The target is an OmpA family protein from Burkholderiaceae.

Target sequence: MALLTSPQFKDAVKEIRIEGHTSAAWTGTTDERTAYFKNMELSQARTRSTLEYLLSLQAVRPREKWLIQHVTANGLSSSHPISPDAHSTAVQLANQRVEFRIVTNASDKMDLIAQKLQKNGH

Starting binder: GISEAEIFAKILEKLAEKLQEEYGLEVELDPEELSLTVWVPDEDPDEVAEIVIEAFIEAIEEVEEEQ

In silico complex, binder last:
């Protein structure tokens, strides 16, 4: 419990992304642009609702300020299909998903370590 | 000593194991970025979000006990 509020944990987490993904299709249209933006709206609404729910949990309240600063709600529409074969019905159904991506700052820290080694390596 | 990146990698590994083994969720650990992706197809994302956060807390506590 203490680790979630510790400086060590807070420094290690760069972002928690809530990502909404959809198929390329939208019921009632065959126009790709219309489907894309309808699915954008759907995916954005879905991730916003998920973040609102997450922040409503009592277990989360002591960490609310940290979560607001590090959790993002992202609607990506049909831009990132699971497979390039977007025409398969099975793939279209699987593309309807939410992803949670926990991203660290390990790459940034490796860059900083390399900079320090360059300065100290004289 | 163990670096912050190594501690976080252990936490992500435990989190991935919990989500796969206890909850049957599809996950992908990215070793280059030290990041974790959890896929939630067509399920109620609210319930999965709660599961992910609870499992994350448990994974952190387990790694703390190992340190």
């Amino acid at each position: 419990m203490a680790l979630l509020t510790s400086p060590q944990f807070k420094d290690a987490v760069k972002e928690i992304r809530i990502e909404g993904h959809t198929s390329a299709a939208w019921t009632g249209t065959t126009d790709e642009r219309t489907a894309y933006f309808k699915n954008m709206e759907l995916s954005q609404a879905r991730t916003r609702s998920t973040l609102e729910y997450l922040l409503s949990l009592q277990a989360v309240r002591p960490r609310e300020k940290w979560l607001i600063q590090h959790v993002t709600a992202n609607g990506l529409s049909s831009s990132h299909p699971i497979s390039p074969d977007a025409h398969s019905t099975a793939v279209q159904l699987a593309n309807q998903r939410v992803e949670f991506r926990i991203v660290t700052n390990a790459s940034d820290k490796m860059d900083l370590i390399a900079q320090k080694l360059q300065k100290n390596g004289h | 000593g163990i670096s912050e990146a190594e501690i976080f990698a252990k936490i992500l590994e435990k989190l991935a194991e919990k989500l796969q083994e206890e909850y049957g969720l599809e996950v992908e650990l990215d070793p280059e970025e030290l990041s974790l992706t959890v896929w939630v197809p067509d399920e109620d994302p609210d319930e999965v979000a709660e599961i992910v956060i609870e499992a994350f807390i448990e994974a952190i506590e387990e790694v703390e006990e190992e340190q």

All structures and binding effects described here were computed, not measured.

## Trial 1

L15V in the binder's first helix and D42E at the start of its second left predicted binding about the same. L15 had grazed target I102, and D42 had grazed target Q96 and R97. Neither new side chain kept a lasting contact, but there had been little to lose. The starting sequence remained the working design.

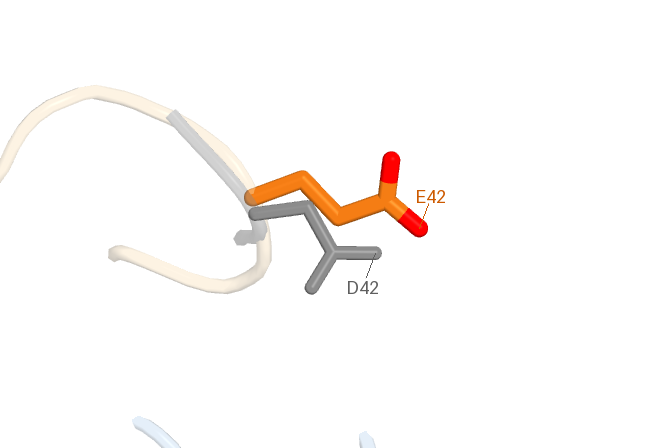
D42E with the old binder laid onto the new pose, the old side chain gray and the new orange; target residues, blue in these close-ups, are too distant to appear here. Dashes in these pictures mark polar contacts in a single prediction; the text follows the consensus of the predictions, so the two can differ.

## Trial 2

L34T in the binder's second strand, with E64L in the second helix, was expected neither to help nor to hurt. T34 traded leucine's contacts with target T104 and A106 for a hydrogen bond to the target backbone at I102. L64 still lay against target L3 but could not make glutamate's hydrogen bond to its backbone. Neither replacement was kept.

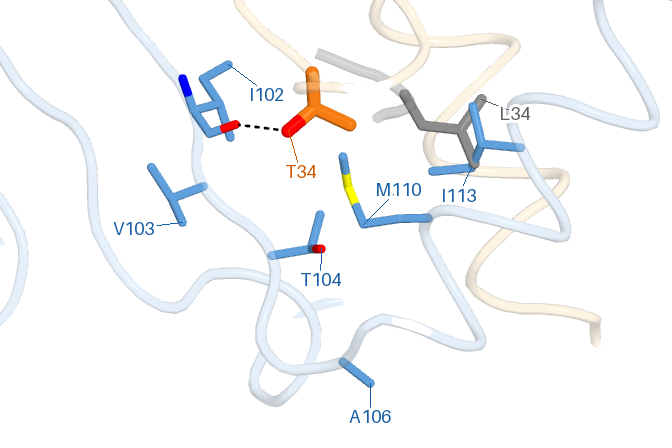
L34T near target I102, T104 and A106.

## Trial 3

D46F and E64M, both in the second helix, ranked level with the working design. The phenylalanine kept aspartate's contact with target Y53 and also reached S49, while M64 let go of target L3. A gain may have offset a loss, or neither may have mattered much. The pair was set aside.

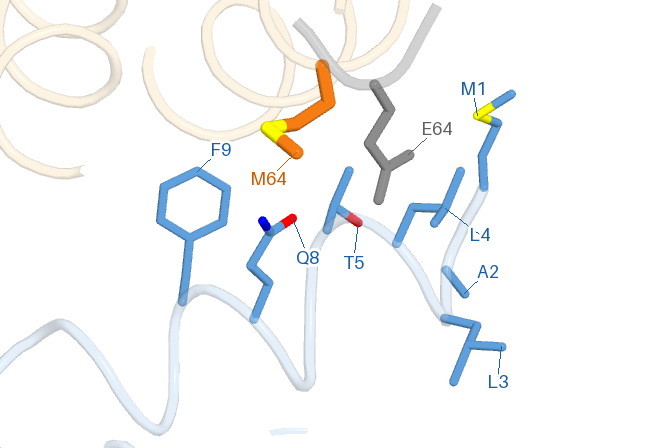
E64M near target L3, L4 and F9.

## Trial 4

With E4D in the first helix and S35G and V38Q in the second strand, predicted binding was weaker. The complex could not be placed reliably, so any explanation is tentative. E4 had formed a salt bridge with target K109, and V38 had paired backbone to backbone with target F100. Glycine and glutamine favor a strand less than valine does, so that pairing may have suffered.

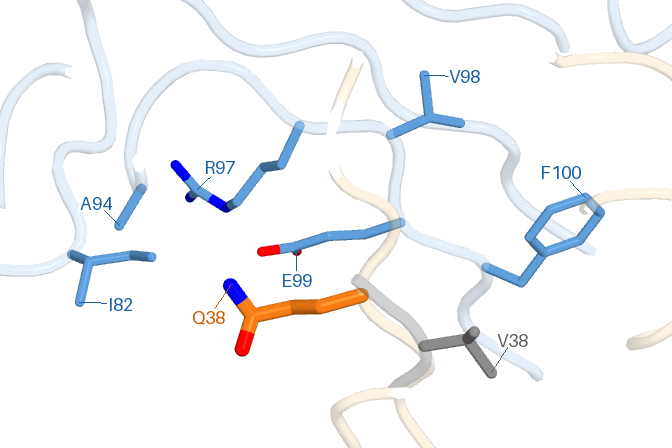
V38Q near target V98, E99 and F100.

## Trial 5

L36A in the second strand, with D42A and I57W in the second helix, was expected to enhance affinity greatly. I57 had rested against target L4, whereas the tryptophan spread across target V60, R63, W66 and L67, a largely hydrophobic patch suited to a broad ring. A42 settled against target R46, Q96 and R97 and made a backbone hydrogen bond with Q96, extending the strand pairing. A36 kept leucine's backbone bond to target I102.

The new contacts at 57 and 42 are plausible sources of the gain, though no replacement was tested alone. All three were carried into the new working design.

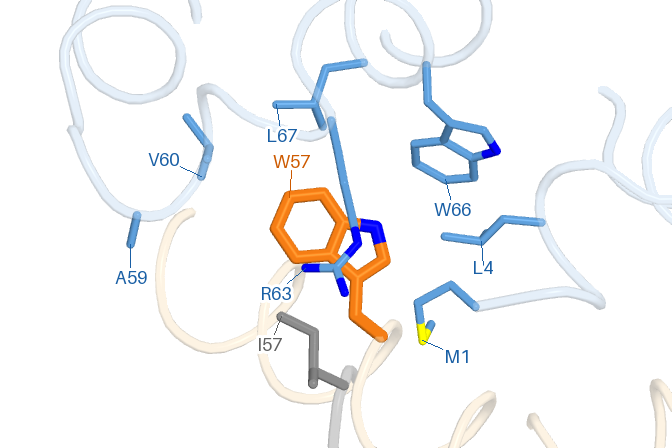
I57W with target V60, R63, W66 and L67.

## Trial 6

The variant carrying A36I, A49M and F56S was expected to be a much weaker binder. In the strand, I36 lost the backbone bond to target I102. In the second helix, M49 added target T50 to alanine's contact with F100, but S56 abandoned the hydrophobic cluster of target V13, I16, W66 and I102 that phenylalanine had occupied. Emptying that site and loosening the strand could each have been costly.

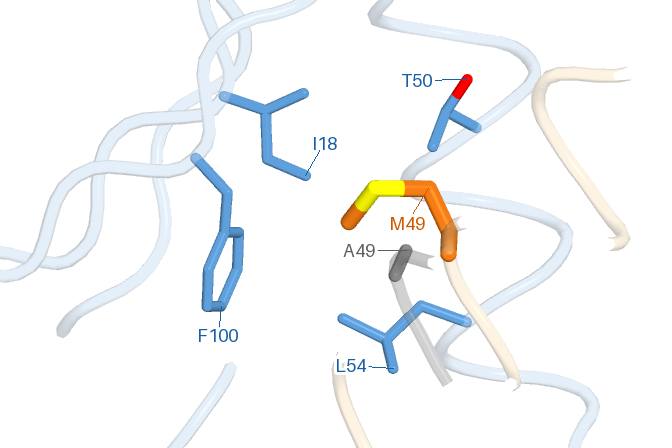
A49M near target I18, T50, L54 and F100.

## Trial 7

V40F at the end of the second strand and P45T early in the second helix ranked far lower. F40 kept its backbone bond to target V98 and touched both V98 and F100, while T45 added target T50 to proline's contact with V98. However, binder V48 lost target F100 and binder A42 no longer rested against target Q96. The ring may have crowded a corner that valine fitted.

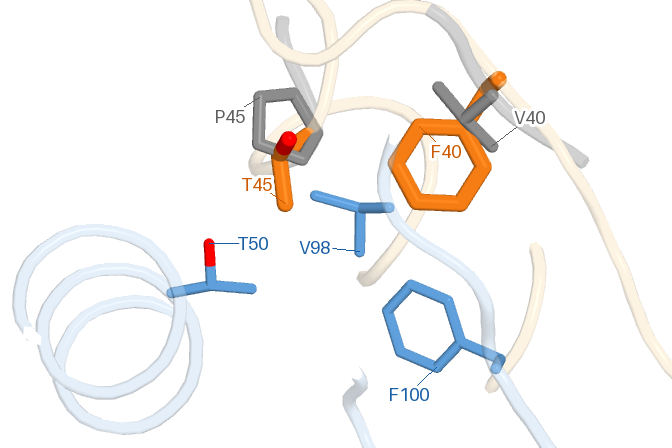
V40F and P45T beside target T50, V98 and F100.

## Trial 8

Predicted binding was essentially unchanged by E4R and I11L in the first helix together with A42W. R4 swapped the salt bridge with target K109 for one with D108, and L11 slipped off target F9. W42 reached target T22, L42 and S43 but lacked alanine's backbone bond to Q96, and binder W57 lost target V60. The wider reach brought no net benefit, and the working design stood.

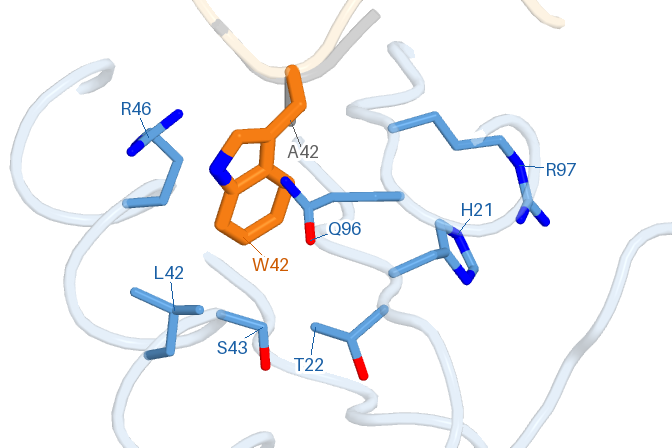
W42 from the A42W replacement among target T22, L42, S43, R46, Q96 and R97.

## Trial 9

T37V in the strand and D46V in the second helix were expected to hurt considerably. V37 stayed against target E99 and added R101, but offered those charged residues no polar group. V46 touched target T50 and Y53 without aspartate's hydrogen bond to T50. Binder I53 and F56 also lost target I16 and W66, respectively, suggesting that the helix sat less snugly.

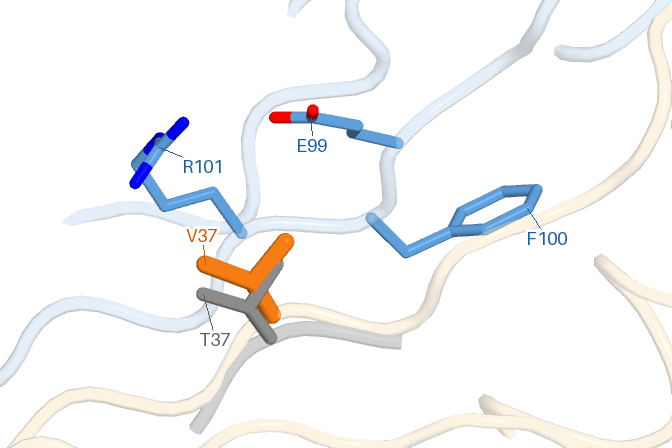
T37V beside target E99, F100 and R101.

## Trial 10

I11Q with A36G made predicted binding much weaker. Locally, little changed: Q11 still touched target F9, and G36 retained the backbone bond to target I102. Farther away, binder W57 lost target V60 and L67, and binder F8 lost target T104. A flexible glycine in the strand or a polar group beside the target's F9 may have unsettled the fit, but the contacts do not distinguish these possibilities.

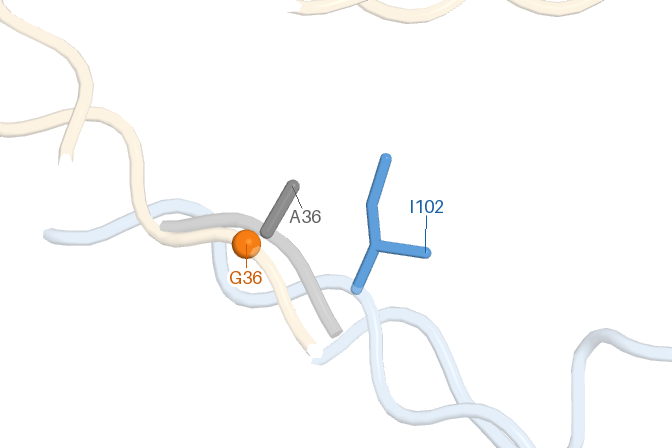
A36G opposite target I102.

## Trial 11

Two replacements in the second helix, V52N and E64N, were expected to reduce affinity sharply. V52 had lain against target F100, which the asparagine only brushed. N64 gave up glutamate's contacts with target A2 and L3, and binder I53, F56 and I60 each lost a hydrophobic partner. Since position 64 had tolerated earlier changes, albeit in the starting design, placing a polar amide beside F100 seems the likelier problem.

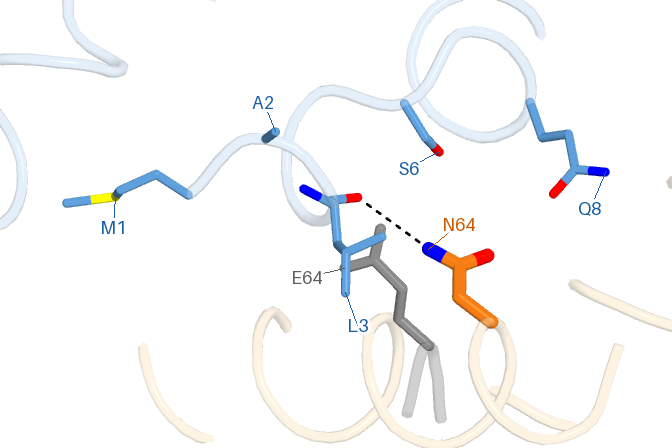
E64N near target A2, L3 and S6.

## Trial 12

A5F in the first helix, combined with V40F and A42N, ranked far below the working design. F5 merely skimmed target M110, much as alanine had skimmed A106. F40 touched target V98 and F100 but lost its backbone bond to V98, and N42 came away from target R46, Q96 and R97 altogether. This end of the strand pairing appeared to have opened, echoing the earlier setback with V40F.

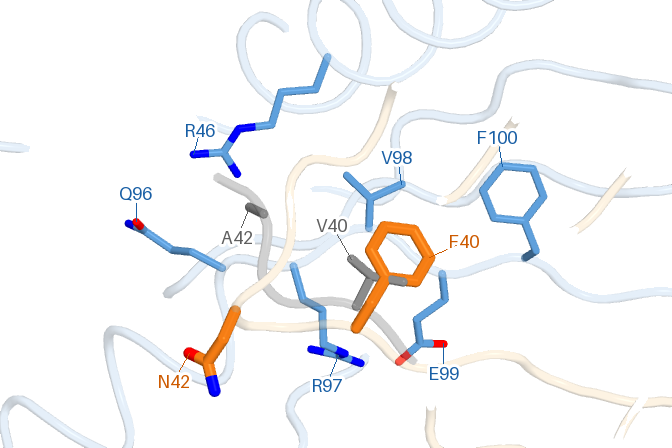
V40F and A42N near target R46, Q96, R97, V98 and F100.

## Trial 13

T37D, V40I and A49F together were expected to give a far weaker binder. D37 formed a salt bridge with target R101 but brought its negative charge close to target E99. I40 kept the backbone bond to target V98 while losing F100. F49 reached beyond target F100 to I18, T50 and L54, yet binder I53 lost target I16 and L67. As with methionine at 49, extra bulk may have propped the helix away from its other partners.

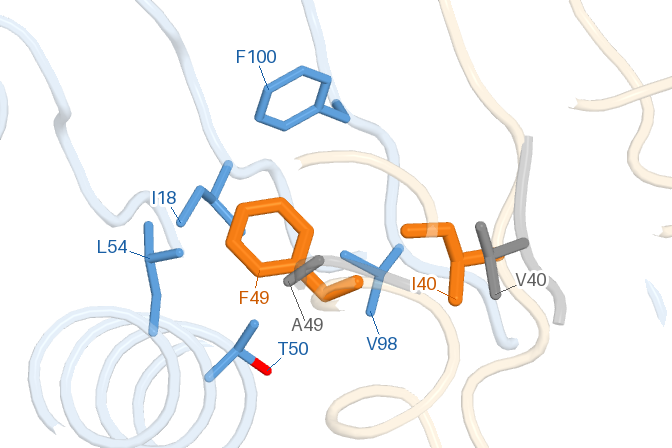
A49F and V40I with target I18, T50, L54, V98 and F100.

## Trial 14

A5F, this time with E33L in the loop before the second strand and L34F within it, had no appreciable effect on predicted binding. F5 now lay against target A106, K109, M110 and I113. L33, like glutamate, hardly reached target T104, while F34 kept its contact with A106 and added a backbone bond to T104. This edge seemed to accommodate large rings without rewarding them, and none of the replacements was kept.

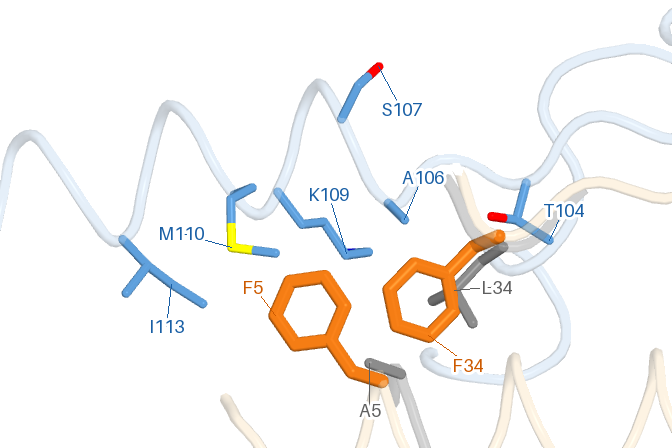
L34F and A5F near target T104, A106, K109, M110 and I113.

## Trial 15

S35A in the strand and E54D in the second helix were expected to reduce affinity. A35 sat more firmly against target V103 than serine had, while the shorter D54 lost a glancing contact with target A59. Binder I53 also lost target I16. These small shifts do not readily explain the decline.

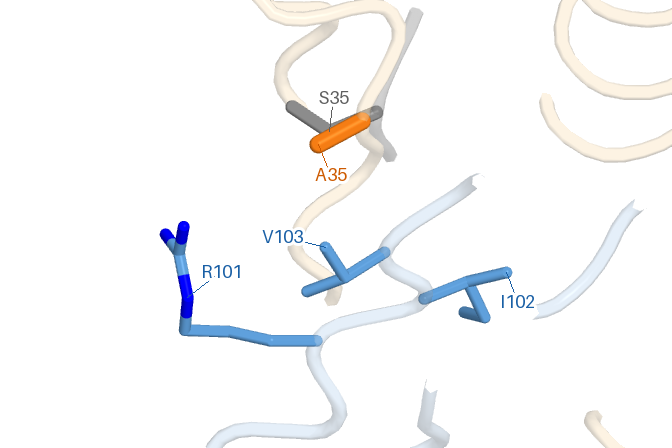
S35A beside target R101, I102 and V103.

## Trial 16

Pairing E33V with E54D also ranked lower. V33 stayed at the margin, brushing target T104 and A106, and D54 again had no stable partner. Binder W57 lost target V60 and L67. The shared E54D is the natural suspect: aspartate favors helices less than glutamate and may have disturbed the segment carrying W57, although it was never tested alone.

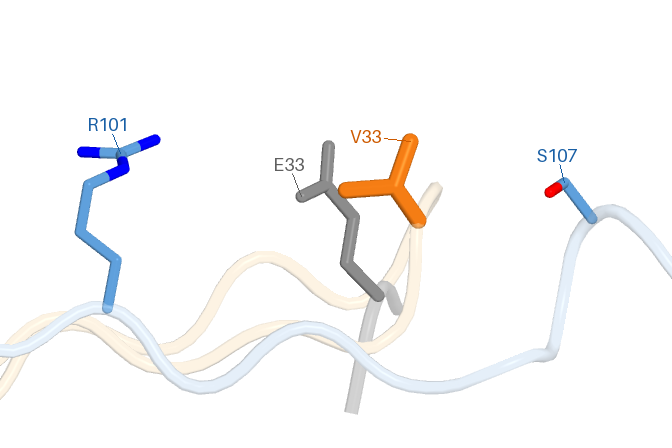
E33V near target R101 and S107.

## Trial 17

Predicted binding was far weaker with L15R, I53R and E64A. No dependable pose emerged, so only the old contacts offer clues. Binder L15 had rested against target I102, binder I53 against target I16, L54 and L67, and binder E64 against target A2 and L3. The long, charged arginines would probably be hard to accommodate at those hydrophobic sites.

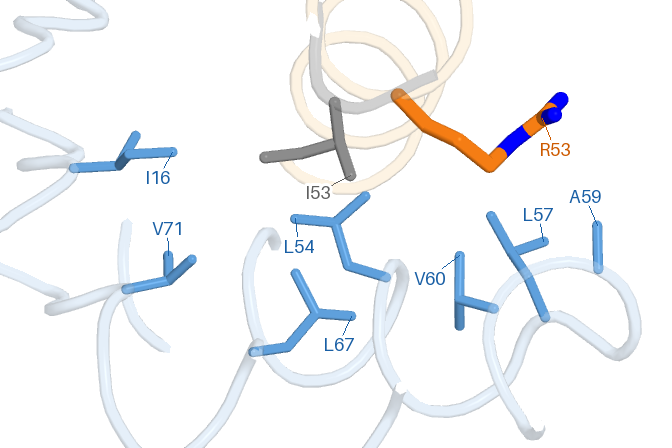
I53R laid onto the working design's pose, among target I16, L54, L57, V60 and L67.

## Trial 18

W39I in the strand and P45A in the second helix were expected to enhance affinity. W39 had only grazed target R97, V98 and E99, whereas I39 fitted against R97 and E99. A45 preserved proline's contact with target V98, and binder V40 moved its side-chain contact from target F100 to V98. Isoleucine's preference for strands may have steadied the pairing, though the two effects cannot be separated. Both replacements joined the working design.

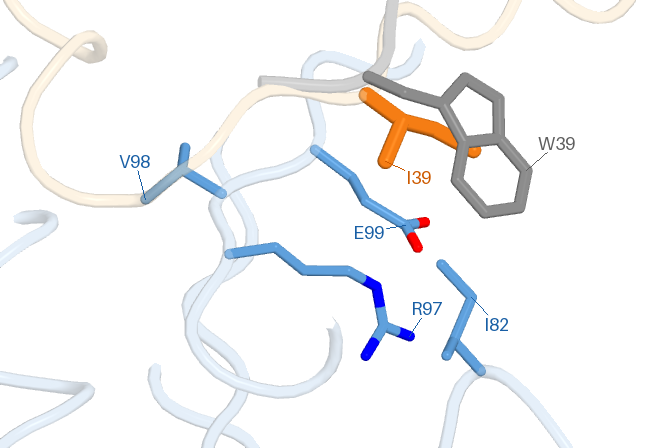
W39I with target I82, R97, V98 and E99.

## What the target favors

The best design carried L36A, W39I, D42A, P45A and I57W. It ranked far higher than the start, with a confidently predicted interface.

Final binder: GISEAEIFAKILEKLAEKLQEEYGLEVELDPEELSATVIVPAEDADEVAEIVIEAFWEAIEEVEEEQ

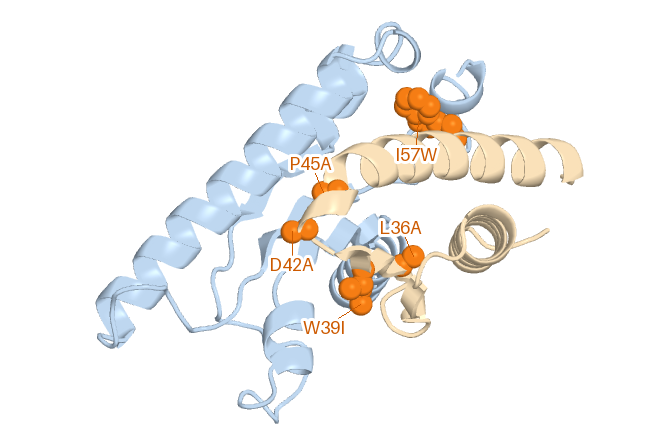
The final complex, with the target pale blue, the binder pale orange and side chains that differ from the start as orange spheres.

The predictions favor a binder that pairs with the target's exposed strand, with backbone hydrogen bonds from binder 36, 38, 40 and 42 to target I102, F100, V98 and Q96. The preferred side chains there were compact: alanine at 36 and 42, and valine at 38 and 40. Between them, threonine at 37 and isoleucine at 39 suited the target's charged R97, E99 and R101.

They also favor a closely fitted second helix. Alanines at binder 45 and 49, with V48, sat against target V98 and F100, while binder D46 hydrogen-bonded to target T50. Binder I53, F56 and I60 supplied hydrophobic cover for target L54, L67, V13, I102, L3 and F9, and a broad aromatic at 57 spanned target L4, V60, R63, W66 and L67. From the first helix, nonpolar I7, F8 and I11 covered target F9 and A12.

The predictions argue against extra bulk at binder 40 or 49, glycine in the strand, polar or charged residues at 52, 53 or 56, and aspartate at 54, although each was tested only alongside other replacements. Large rings at 5, 34 and 42 reached the target without a net gain, so fit appeared to matter more than added contact.